# Antibody loops against ribonuclease VapC

An arginine on one helix of the bacterial ribonuclease VapC sat at the centre of this site, offering hydrogen bonds at its tip and a greasy surface along its stem. Around it lay several leucines and a rim of charged residues. The binder was an antibody Fv, numbered sequentially along each chain. All structures and binding effects here came from computation, not from measurement.

Target sequence: MIVADTSVAVAGFARWHEWHAAARVALREGARLVAHSALETYSVLTRLPPPNRVSGVAVRDYLERSFSDSYLTLRPRDQRLLVPRLVELEVAGGAVYDALIALTAASAGASLLTCDRRARETYQRCGVDAHLLGR

Starting design: VH: QVQLQESGPGLVAPSQSLSITCTVSGFSSIFDTVNWVRQPPGKGLEWLGMILNGGLPKYNSALKSRLSISKDNSKSQVFLKMNSLHTDDTARYYCARSAASYIDYWGQGTTLTVSS VL: DIVLTQSPASLSASVGETVTITCRASGNIGSFLAWYQQKQGKSPQLLVYYASSLADGVPSRFSGSGSGTQYSLKINSLQPDDFGSYYCQHYLFTPRTFGGGTKLEIK

The two are predicted to dock like this:
């Protein structure tokens, strides 16, 4: 199983993105999405500066067409353990959302695709099998 | 059903290295953590370290220079290695599971004797 | 590192008595304290977590209390099966540490 993070989902929509073509291939090959990444993709795309700002309807349609399976989530019991685990991982601030995505993918036994080099350290700390999207 | 089983060499000479294997089963969460604890004969419990599911180890401060904890997820095994053994390292060695940070399941332990 | 000091180191009591064991932490551990029972020749077993929550299957005659740096384990109406050693452990910080233990013997 392959999971795309928010950066890959954004790249798959944004035709101007340098990784757009590679992201499109990953989505067509059945990459899954973590529920939090769907929310972040919506947030990122709907707040872009004009002329690139995307309507909520367009993001909704994109997500429904690209990700036909249910989104991945942590089980409620595991979600309760997340904050204690973030302390042990020494992950704080904005990086906690990258950790949520990574741990959710790892819990599903999945590899994680990303365009975001900044998230690399957090993904490594979480122990998810993460790969940079490449040509 | 959570189970942990330690296996080790039993008897080792001073200055040599220890390797103990913990075989685990019934772990259902990526938050399941393996701890190592030892108990010298007639003495109390000493926490040695732990390894998070993703492979990040944490160690007892006093023993950190001699300890290495690692895992092989494909075999469901966790390894404790300790270098430069002394007779004071004679103890029963336990592996133990925690999920919410406290230990809730213990292995039976394996005895290590360090003797010439 | 947090040092846990248990008192008493050993204790003799009769079946039916009530005993209290204490655990003092060298710094505030925020109720992140567990109690373990170890019978002769056996592995430790969890009794209490979060200072006062009983683990599954632990009889209600056991109770934990305390906060900050001061914690207690109380055993009401001792049974023959309760004799053995008791350890506190904190889990707020890394490294984890155990108390020195309390040996509870039959009088």
């Amino acid at each position: 199983m392959i999971v795309a993070d928010t950066s890959v989902a954004v790249a798959g929509f944004a035709r101007w993105h340098e990784w757009h073509a590679a992201a499109r291939v990953a989505l067509r090959e059945g990459a899954r999405l973590v529920a939090h990444s769907a929310l972040e993709t919506y947030s990122v795309l709907t707040r872009l500066p004009p002329p690139n700002r995307v309507s909520g309807v367009a993001v909704r349609d994109y997500l429904e067409r690209s990700f036909s399976d249910s989104y991945l989530t942590l089980r409620p019991r595991d979600q309760r353990l997340l904050v204690p685990r973030l302390v042990e991982l020494e992950v704080a601030g904005g990086a906690v959302y990258d950790a949520l995505i990574a741990l959710t993918a790892a819990s599903a036994g999945a590899s994680l695709l990303t365009c975001d080099r900044r998230a690399r350290e957090t993904y490594q700390r979480c122990g998810v099998d993460a790969h940079l999207l490449g040509r | 059903q959570v189970q942990l089983q330690e296996s080790g060499p039993g008897l080792v000479a001073p200055s040599q290295s220890l390797s103990i294997t913990c075989t685990v089963s019934g772990f259902s969460s990526i938050f399941d953590t393996v701890n190592w604890v030892r108990q010298p004969p007639g003495k109390g419990l000493e926490w040695l370290g732990m390894i998070l599911n993703g492979g990040l180890p944490k160690y007892n401060s006093a023993l950190k220079s001699r300890l290495s904890i690692s895992k092989d997820n494909s075999k469901s095994q966790v390894f404790l290695k300790m270098n430069s053994l002394h007779t004071d390292d004679t103890a029963r060695y336990y592996c133990a599971r925690s999920a919410a940070s406290y230990i809730d399941y213990w292995g039976q332990g394996t005895t290590l004797t360090v003797s010439s | 590192d947090i040092v846990l000091t248990q008192s008493p180191a050993s204790l003799s009591a009769s079946v039916g008595e009530t005993v209290t064991i204490t655990c003092r932490a060298s710094g505030n551990i925020g109720s992140f304290l567990a109690w373990y029972q170890q019978k002769q020749g056996k592995s430790p077993q969890l009794l209490v977590y979060y200072a006062s929550s009983l683990a599954d299957g632990v009889p209600s005659r056991f109770s934990g209390s305390g906060s900050g740096t001061q914690y207690s384990l109380k055993i009401n109406s001792l049974q023959p099966d309760d004799f053995g050693s008791y350890y506190c452990q904190h889990y707020l910080f890394t490294p984890r540490t155990f108390g020195g233990g309390t040996k509870l013997e039959i009088k």

At the start, that arginine, target Arg85, hydrogen-bonded to heavy-chain Thr33 and to the backbone of heavy-chain Ile30 and Phe31, all in CDR-H1. Each trial altered the best design so far, called the template, and was ranked against it.

## The hydrophobic centre

Trial 1 combined heavy-chain Ser29Lys and Phe31Gln in CDR-H1. The serine had hydrogen-bonded to target Asp78, and the ring had rested among target Asp78, Leu81, Leu82, Arg85 and Leu103. The pair ranked lower, with no reliable binding pose predicted. Glutamine probably suited the leucines poorly, though the lysine may have shared the blame.

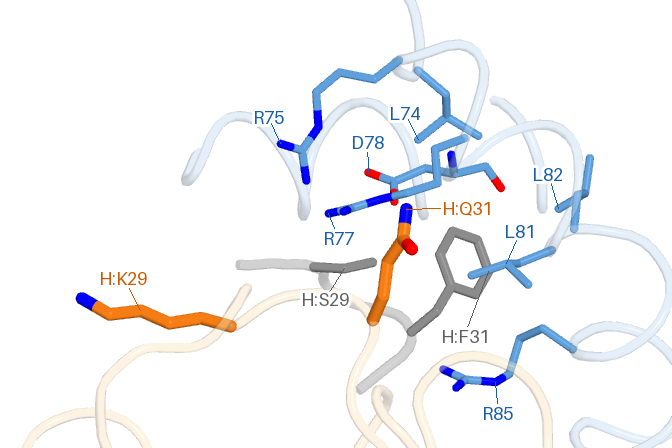
Heavy-chain Ser29Lys and Phe31Gln laid onto the template's pose near target Asp78, Leu81 and Arg85, with old side chains gray, new ones orange and target residues blue. Only one of the repeated predictions is pictured each time, with dashes for its possible hydrogen bonds; the discussion ignores those that don't recur across predictions.

In trial 2, heavy-chain Leu52Lys replaced a CDR-H2 leucine that lay against target Arg85, Glu88 and Leu89. This ranked lower, and its placement was uncertain. Lysine likely gave up a snug nonpolar fit while bringing positive charge close to the arginine.

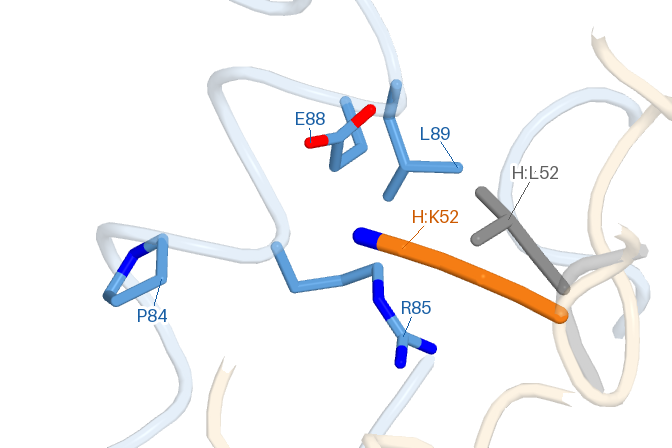
Heavy-chain Leu52Lys laid onto the template's pose beside target Arg85, Glu88 and Leu89.

## The edges of the site

Trial 3 paired heavy-chain Gly54Ser in CDR-H2 with light-chain Thr94Arg in CDR-L3. The glycine had grazed target Cys126 and Gly127, and the threonine had brushed target Glu88. The variant ranked lower and had no dependable pose. An acid nearby was apparently not enough to make the added arginine pay, although either change could have been responsible.

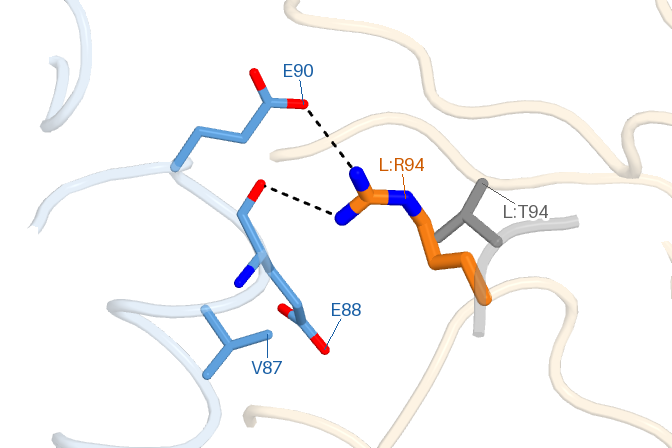
Light-chain Thr94Arg with target Val87, Glu88 and Glu90.

Heavy-chain Ser28Tyr, in trial 4, altered a CDR-H1 residue whose backbone hydrogen-bonded to target Arg75. Tyrosine ranked lower, leaving the docking in doubt. A backbone bond can survive a new side chain, so the old contact did not explain this result.

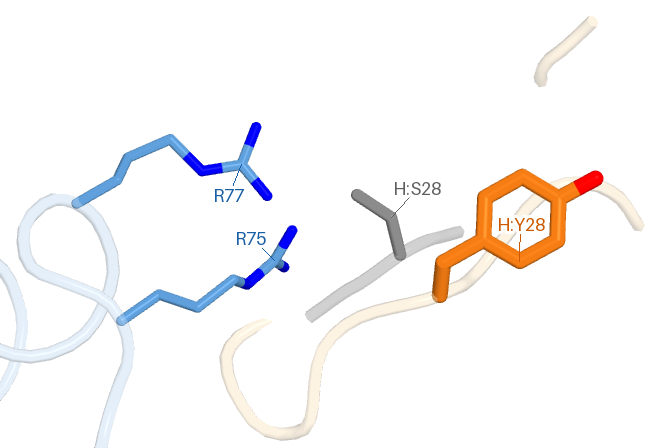
Heavy-chain Ser28Tyr near target Arg75 and Arg77.

Trial 5 made heavy-chain Gly54Asp alone, at the glycine that skimmed target Cys126 and Gly127. It ranked lower, with no trustworthy pose. This turn may have needed glycine's small size or backbone freedom, which would also fit the earlier serine variant.

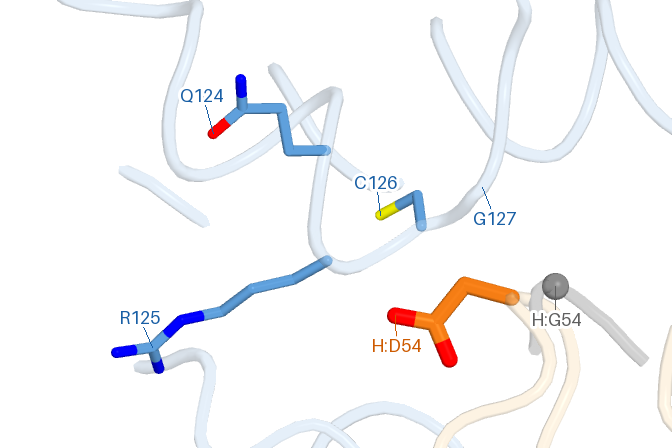
Heavy-chain Gly54Asp near target Arg125, Cys126 and Gly127.

Trial 6 brought together heavy-chain Lys58Ser in CDR-H2 and Ala99Gly in CDR-H3. The lysine had formed a salt bridge with target Glu90 and a hydrogen bond to the backbone of target Glu88, while the alanine just reached target Leu81. The result ranked lower and could not be placed with confidence. Serine lacks lysine's reach and charge, a plausible cost, but the lost alanine methyl may have mattered too.

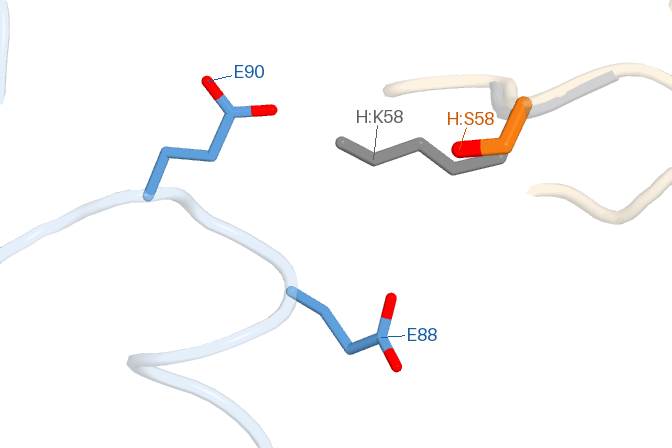
Heavy-chain Lys58Ser laid onto the template's pose by target Glu88 and Glu90.

Trial 7 enlarged the same residues with heavy-chain Lys58Arg and Ala99Val, the first facing target Glu88 and Glu90, the second target Leu81. This pair also ranked lower, without a settled pose. Keeping the positive charge was not sufficient here, perhaps because arginine's broad tip or valine's branch fitted badly.

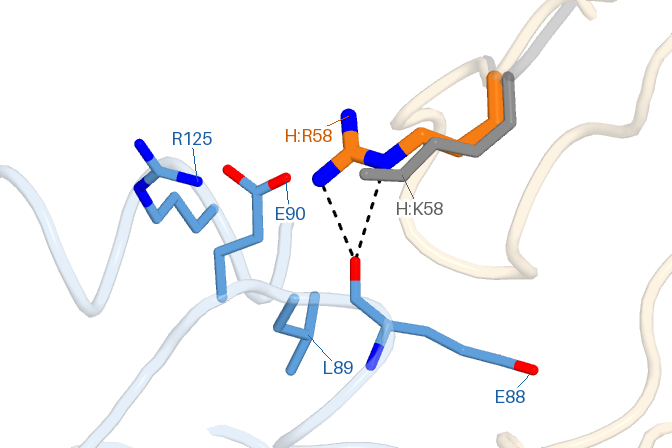
Heavy-chain Lys58Arg among target Glu88, Leu89, Glu90 and Arg125.

In trial 8, heavy-chain Ser29Tyr replaced the serine bonded to target Asp78. The design ranked lower, and no clear pose emerged. Tyrosine carries its hydroxyl much farther from the backbone, so this position may have needed a short side chain, as the earlier lysine variant also hinted.

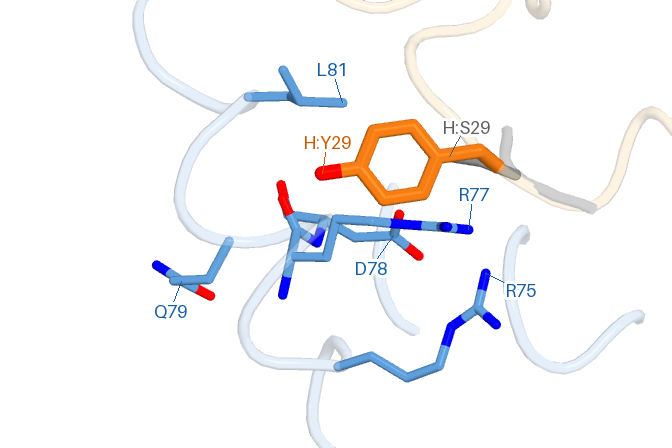
Heavy-chain Ser29Tyr laid onto the template's pose near target Arg75, Arg77 and Asp78.

## CDR-L3 and target Glu88

Trial 9 introduced light-chain Thr94Pro, where threonine had only brushed target Glu88. It ranked far higher and became the template. The proline made no consistent target contact, but the heavy chain's contacts shifted. Heavy-chain Asp32 gained a salt bridge and Ser29 a hydrogen bond with target Arg77, and heavy-chain Asn53 bonded to the backbone of target Cys126. Heavy-chain Ile30 lost touch with target Leu103, as did Phe31 with target Leu82. Proline restricts the backbone, so it may have stiffened CDR-L3 and helped seat the whole Fv.

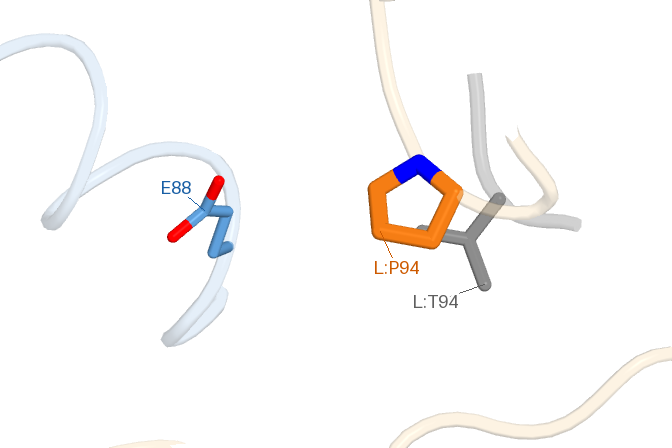
Light-chain Thr94Pro beside target Glu88.

Trial 10 made light-chain Arg96Tyr, replacing a salt bridge partner of target Glu88. Tyrosine ranked higher and was carried forward. It hydrogen-bonded to the same glutamate, which showed that this contact did not require a charge. The ring may have filled the space better while holding its hydroxyl in place.

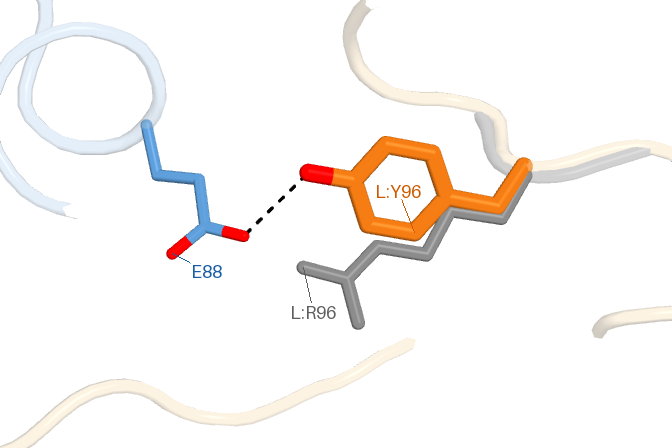
Light-chain Arg96Tyr facing target Glu88.

## The heavy-chain loops

Heavy-chain Asp32Arg, in trial 11, reversed the charge of the CDR-H1 residue paired with target Arg77. The variant ranked far lower, and its binding mode was unresolved. An attraction had probably become a repulsion, in a patch that also held target Arg85.

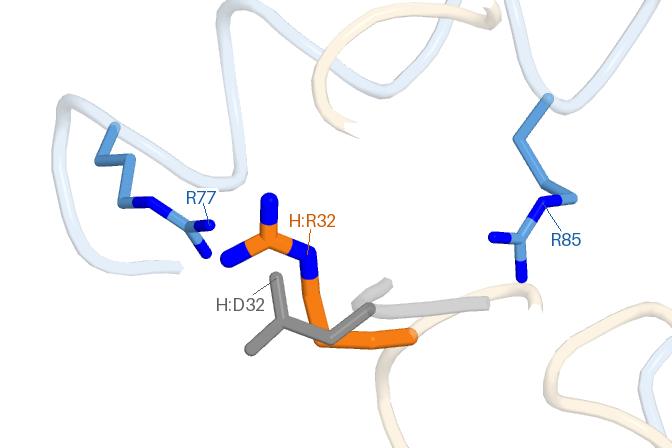
Heavy-chain Asp32Arg laid onto the template's pose near target Arg77 and Arg85.

Trial 12 made heavy-chain Phe31Val. In this template the ring nestled among target Leu74, Asp78, Leu81, Arg85 and Leu103. Valine ranked far lower and yielded no credible pose. Being hydrophobic was apparently not enough: like the earlier glutamine, it lacked the broad ring that filled this pocket.

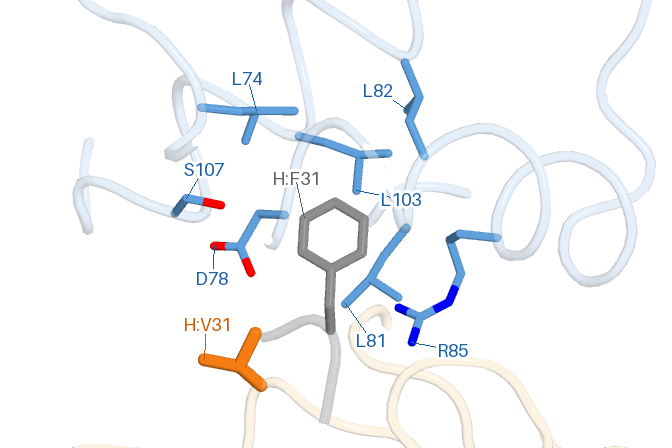
Heavy-chain Phe31Val laid onto the template's pose among target Leu74, Leu81, Leu82, Arg85 and Leu103.

Trial 13 joined heavy-chain Ile30Val and Asn53Thr. The isoleucine had leaned on target Ala106 and Ser107 and bonded through its backbone to target Arg85. The asparagine, in CDR-H2, had hydrogen-bonded to that arginine and to the backbone of target Cys126. Together they ranked lower. Valine kept the isoleucine's contacts, but threonine only grazed the asparagine's partners. Heavy-chain Thr33 also lost its bond to target Arg85, and heavy-chain Ala99 its contact with target Leu81. The weakened polar network was the likelier cause, though neither change was tried alone.

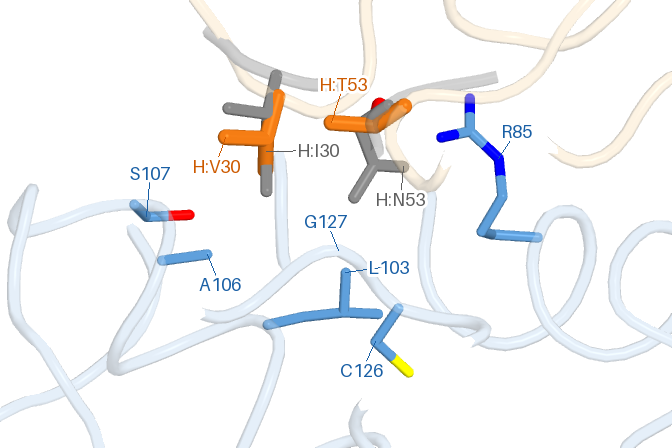
Heavy-chain Ile30Val and Asn53Thr with target Arg85, Ala106, Ser107 and Cys126.

Trial 14 combined heavy-chain Leu56Ile in CDR-H2 and Ser101Leu in CDR-H3. The leucine had been in light contact with target Leu89, and the serine had hydrogen-bonded to target Glu88. This design ranked far lower. The isoleucine met target Arg125 and the new leucine met target Pro84, but heavy-chain Ile30 and Thr33 lost their bonds to target Arg85. The altered side chains may have pushed the Fv off its central anchor, a cost that the new packing did not repay.

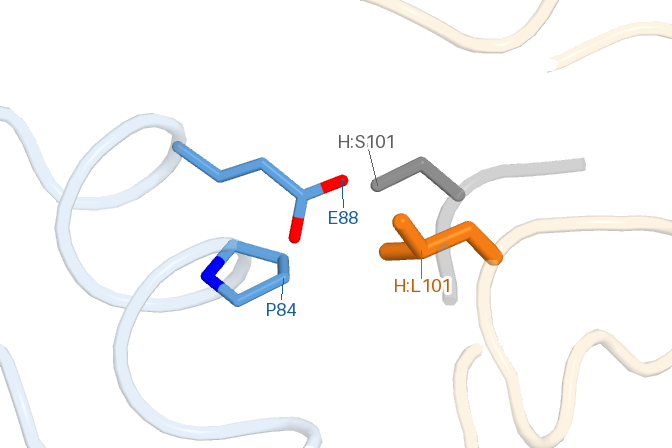
Heavy-chain Ser101Leu near target Pro84 and Glu88.

Heavy-chain Ser29Phe and Asp32Trp made up trial 15, replacing the hydrogen bond donor to target Asp78 and the salt bridge partner of target Arg77. The aromatic pair ranked far lower, with no convincing pose. Large rings probably could not stand in for polar partners on this charged edge, though their separate effects were unknown.

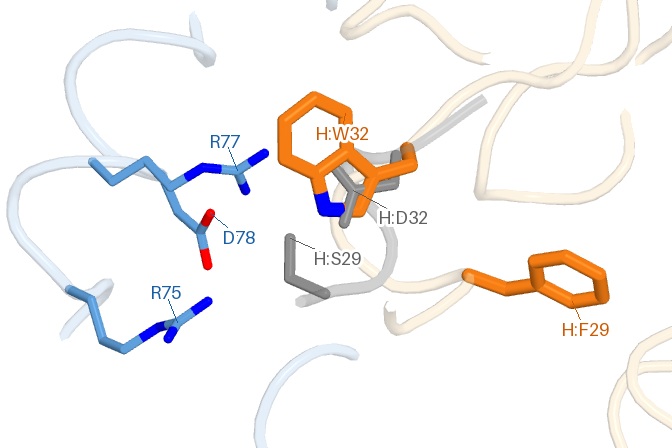
Heavy-chain Ser29Phe and Asp32Trp laid onto the template's pose near target Arg75, Arg77 and Asp78.

Trial 16 paired heavy-chain Asp32Glu, at the salt bridge to target Arg77, with heavy-chain Ser101Gly, at a hydrogen bond to target Glu88. The combination ranked higher, and both changes entered the template. Glutamate kept the salt bridge, while glycine only skimmed target Glu88. Heavy-chain Phe31 regained target Leu82, and heavy-chain Ala100 settled against target Pro84. A longer acid, a slimmer CDR-H3 or both may have allowed a closer fit.

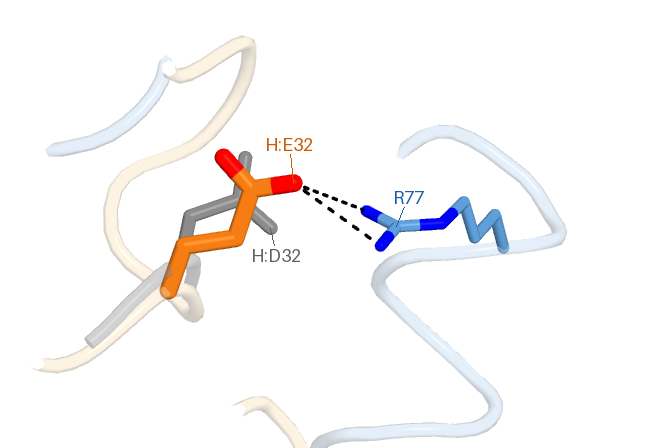
Heavy-chain Asp32Glu facing target Arg77.

## Light-chain position 96

Trial 17 made light-chain Tyr96Asn, replacing the tyrosine that hydrogen-bonded to target Glu88. Asparagine ranked lower. It held no lasting target contact, and both heavy-chain Met50 and light-chain Pro94 lost their packing against the glutamate. It was probably too short to span a gap that arginine and tyrosine had both crossed.

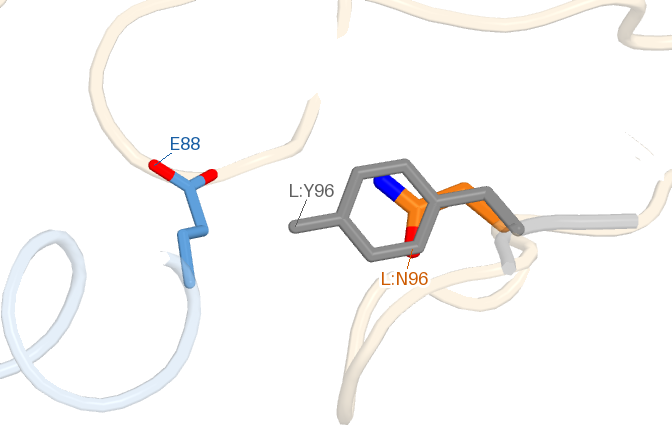
Light-chain Tyr96Asn near target Glu88.

## What the target wants

The best design came from trial 16 and carried heavy-chain Asp32Glu and Ser101Gly with light-chain Thr94Pro and Arg96Tyr. It ranked far higher than the start, and its interface was predicted with confidence.

Final design: VH: QVQLQESGPGLVAPSQSLSITCTVSGFSSIFETVNWVRQPPGKGLEWLGMILNGGLPKYNSALKSRLSISKDNSKSQVFLKMNSLHTDDTARYYCARSAAGYIDYWGQGTTLTVSS VL: DIVLTQSPASLSASVGETVTITCRASGNIGSFLAWYQQKQGKSPQLLVYYASSLADGVPSRFSGSGSGTQYSLKINSLQPDDFGSYYCQHYLFPPYTFGGGTKLEIK

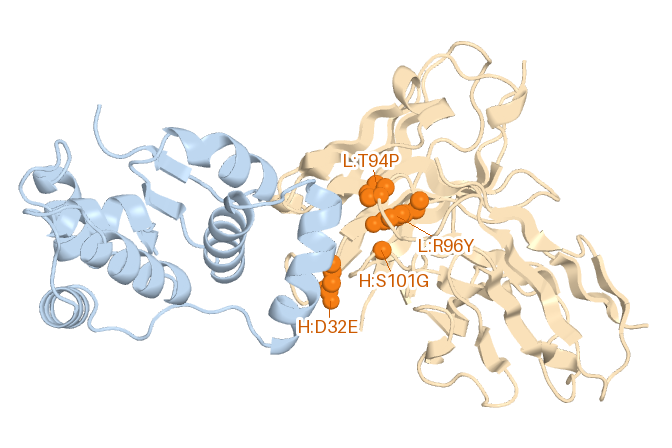
The whole final complex, with the target pale blue, the binder pale orange and side chains that differ from the start as orange spheres.

The predictions favored a CDR-H1 anchored on target Arg85 through heavy-chain Ile30, Phe31 and Thr33, with a large aromatic ring at position 31 filling the leucine pocket. They also favored a short polar residue at heavy-chain 29 for target Asp78 and an acid at heavy-chain 32 for target Arg77.

Around target Glu88, the preferred set was a nonpolar heavy-chain Leu52, a heavy-chain Lys58 reaching on to target Glu90, and a long hydrogen bond donor, best of all tyrosine, at light-chain 96. Proline at light-chain 94 gave the largest predicted gain, apparently through loop shape. Small residues at heavy-chain 54 and 101 looked safest, although position 101 was only ever changed alongside another.

The predictions argued against positive charge at heavy-chain 32 or 52, bulky rings at heavy-chain 28 or 29, a smaller side chain at heavy-chain 31, and new packing gained at the expense of the hydrogen bonds to target Arg85.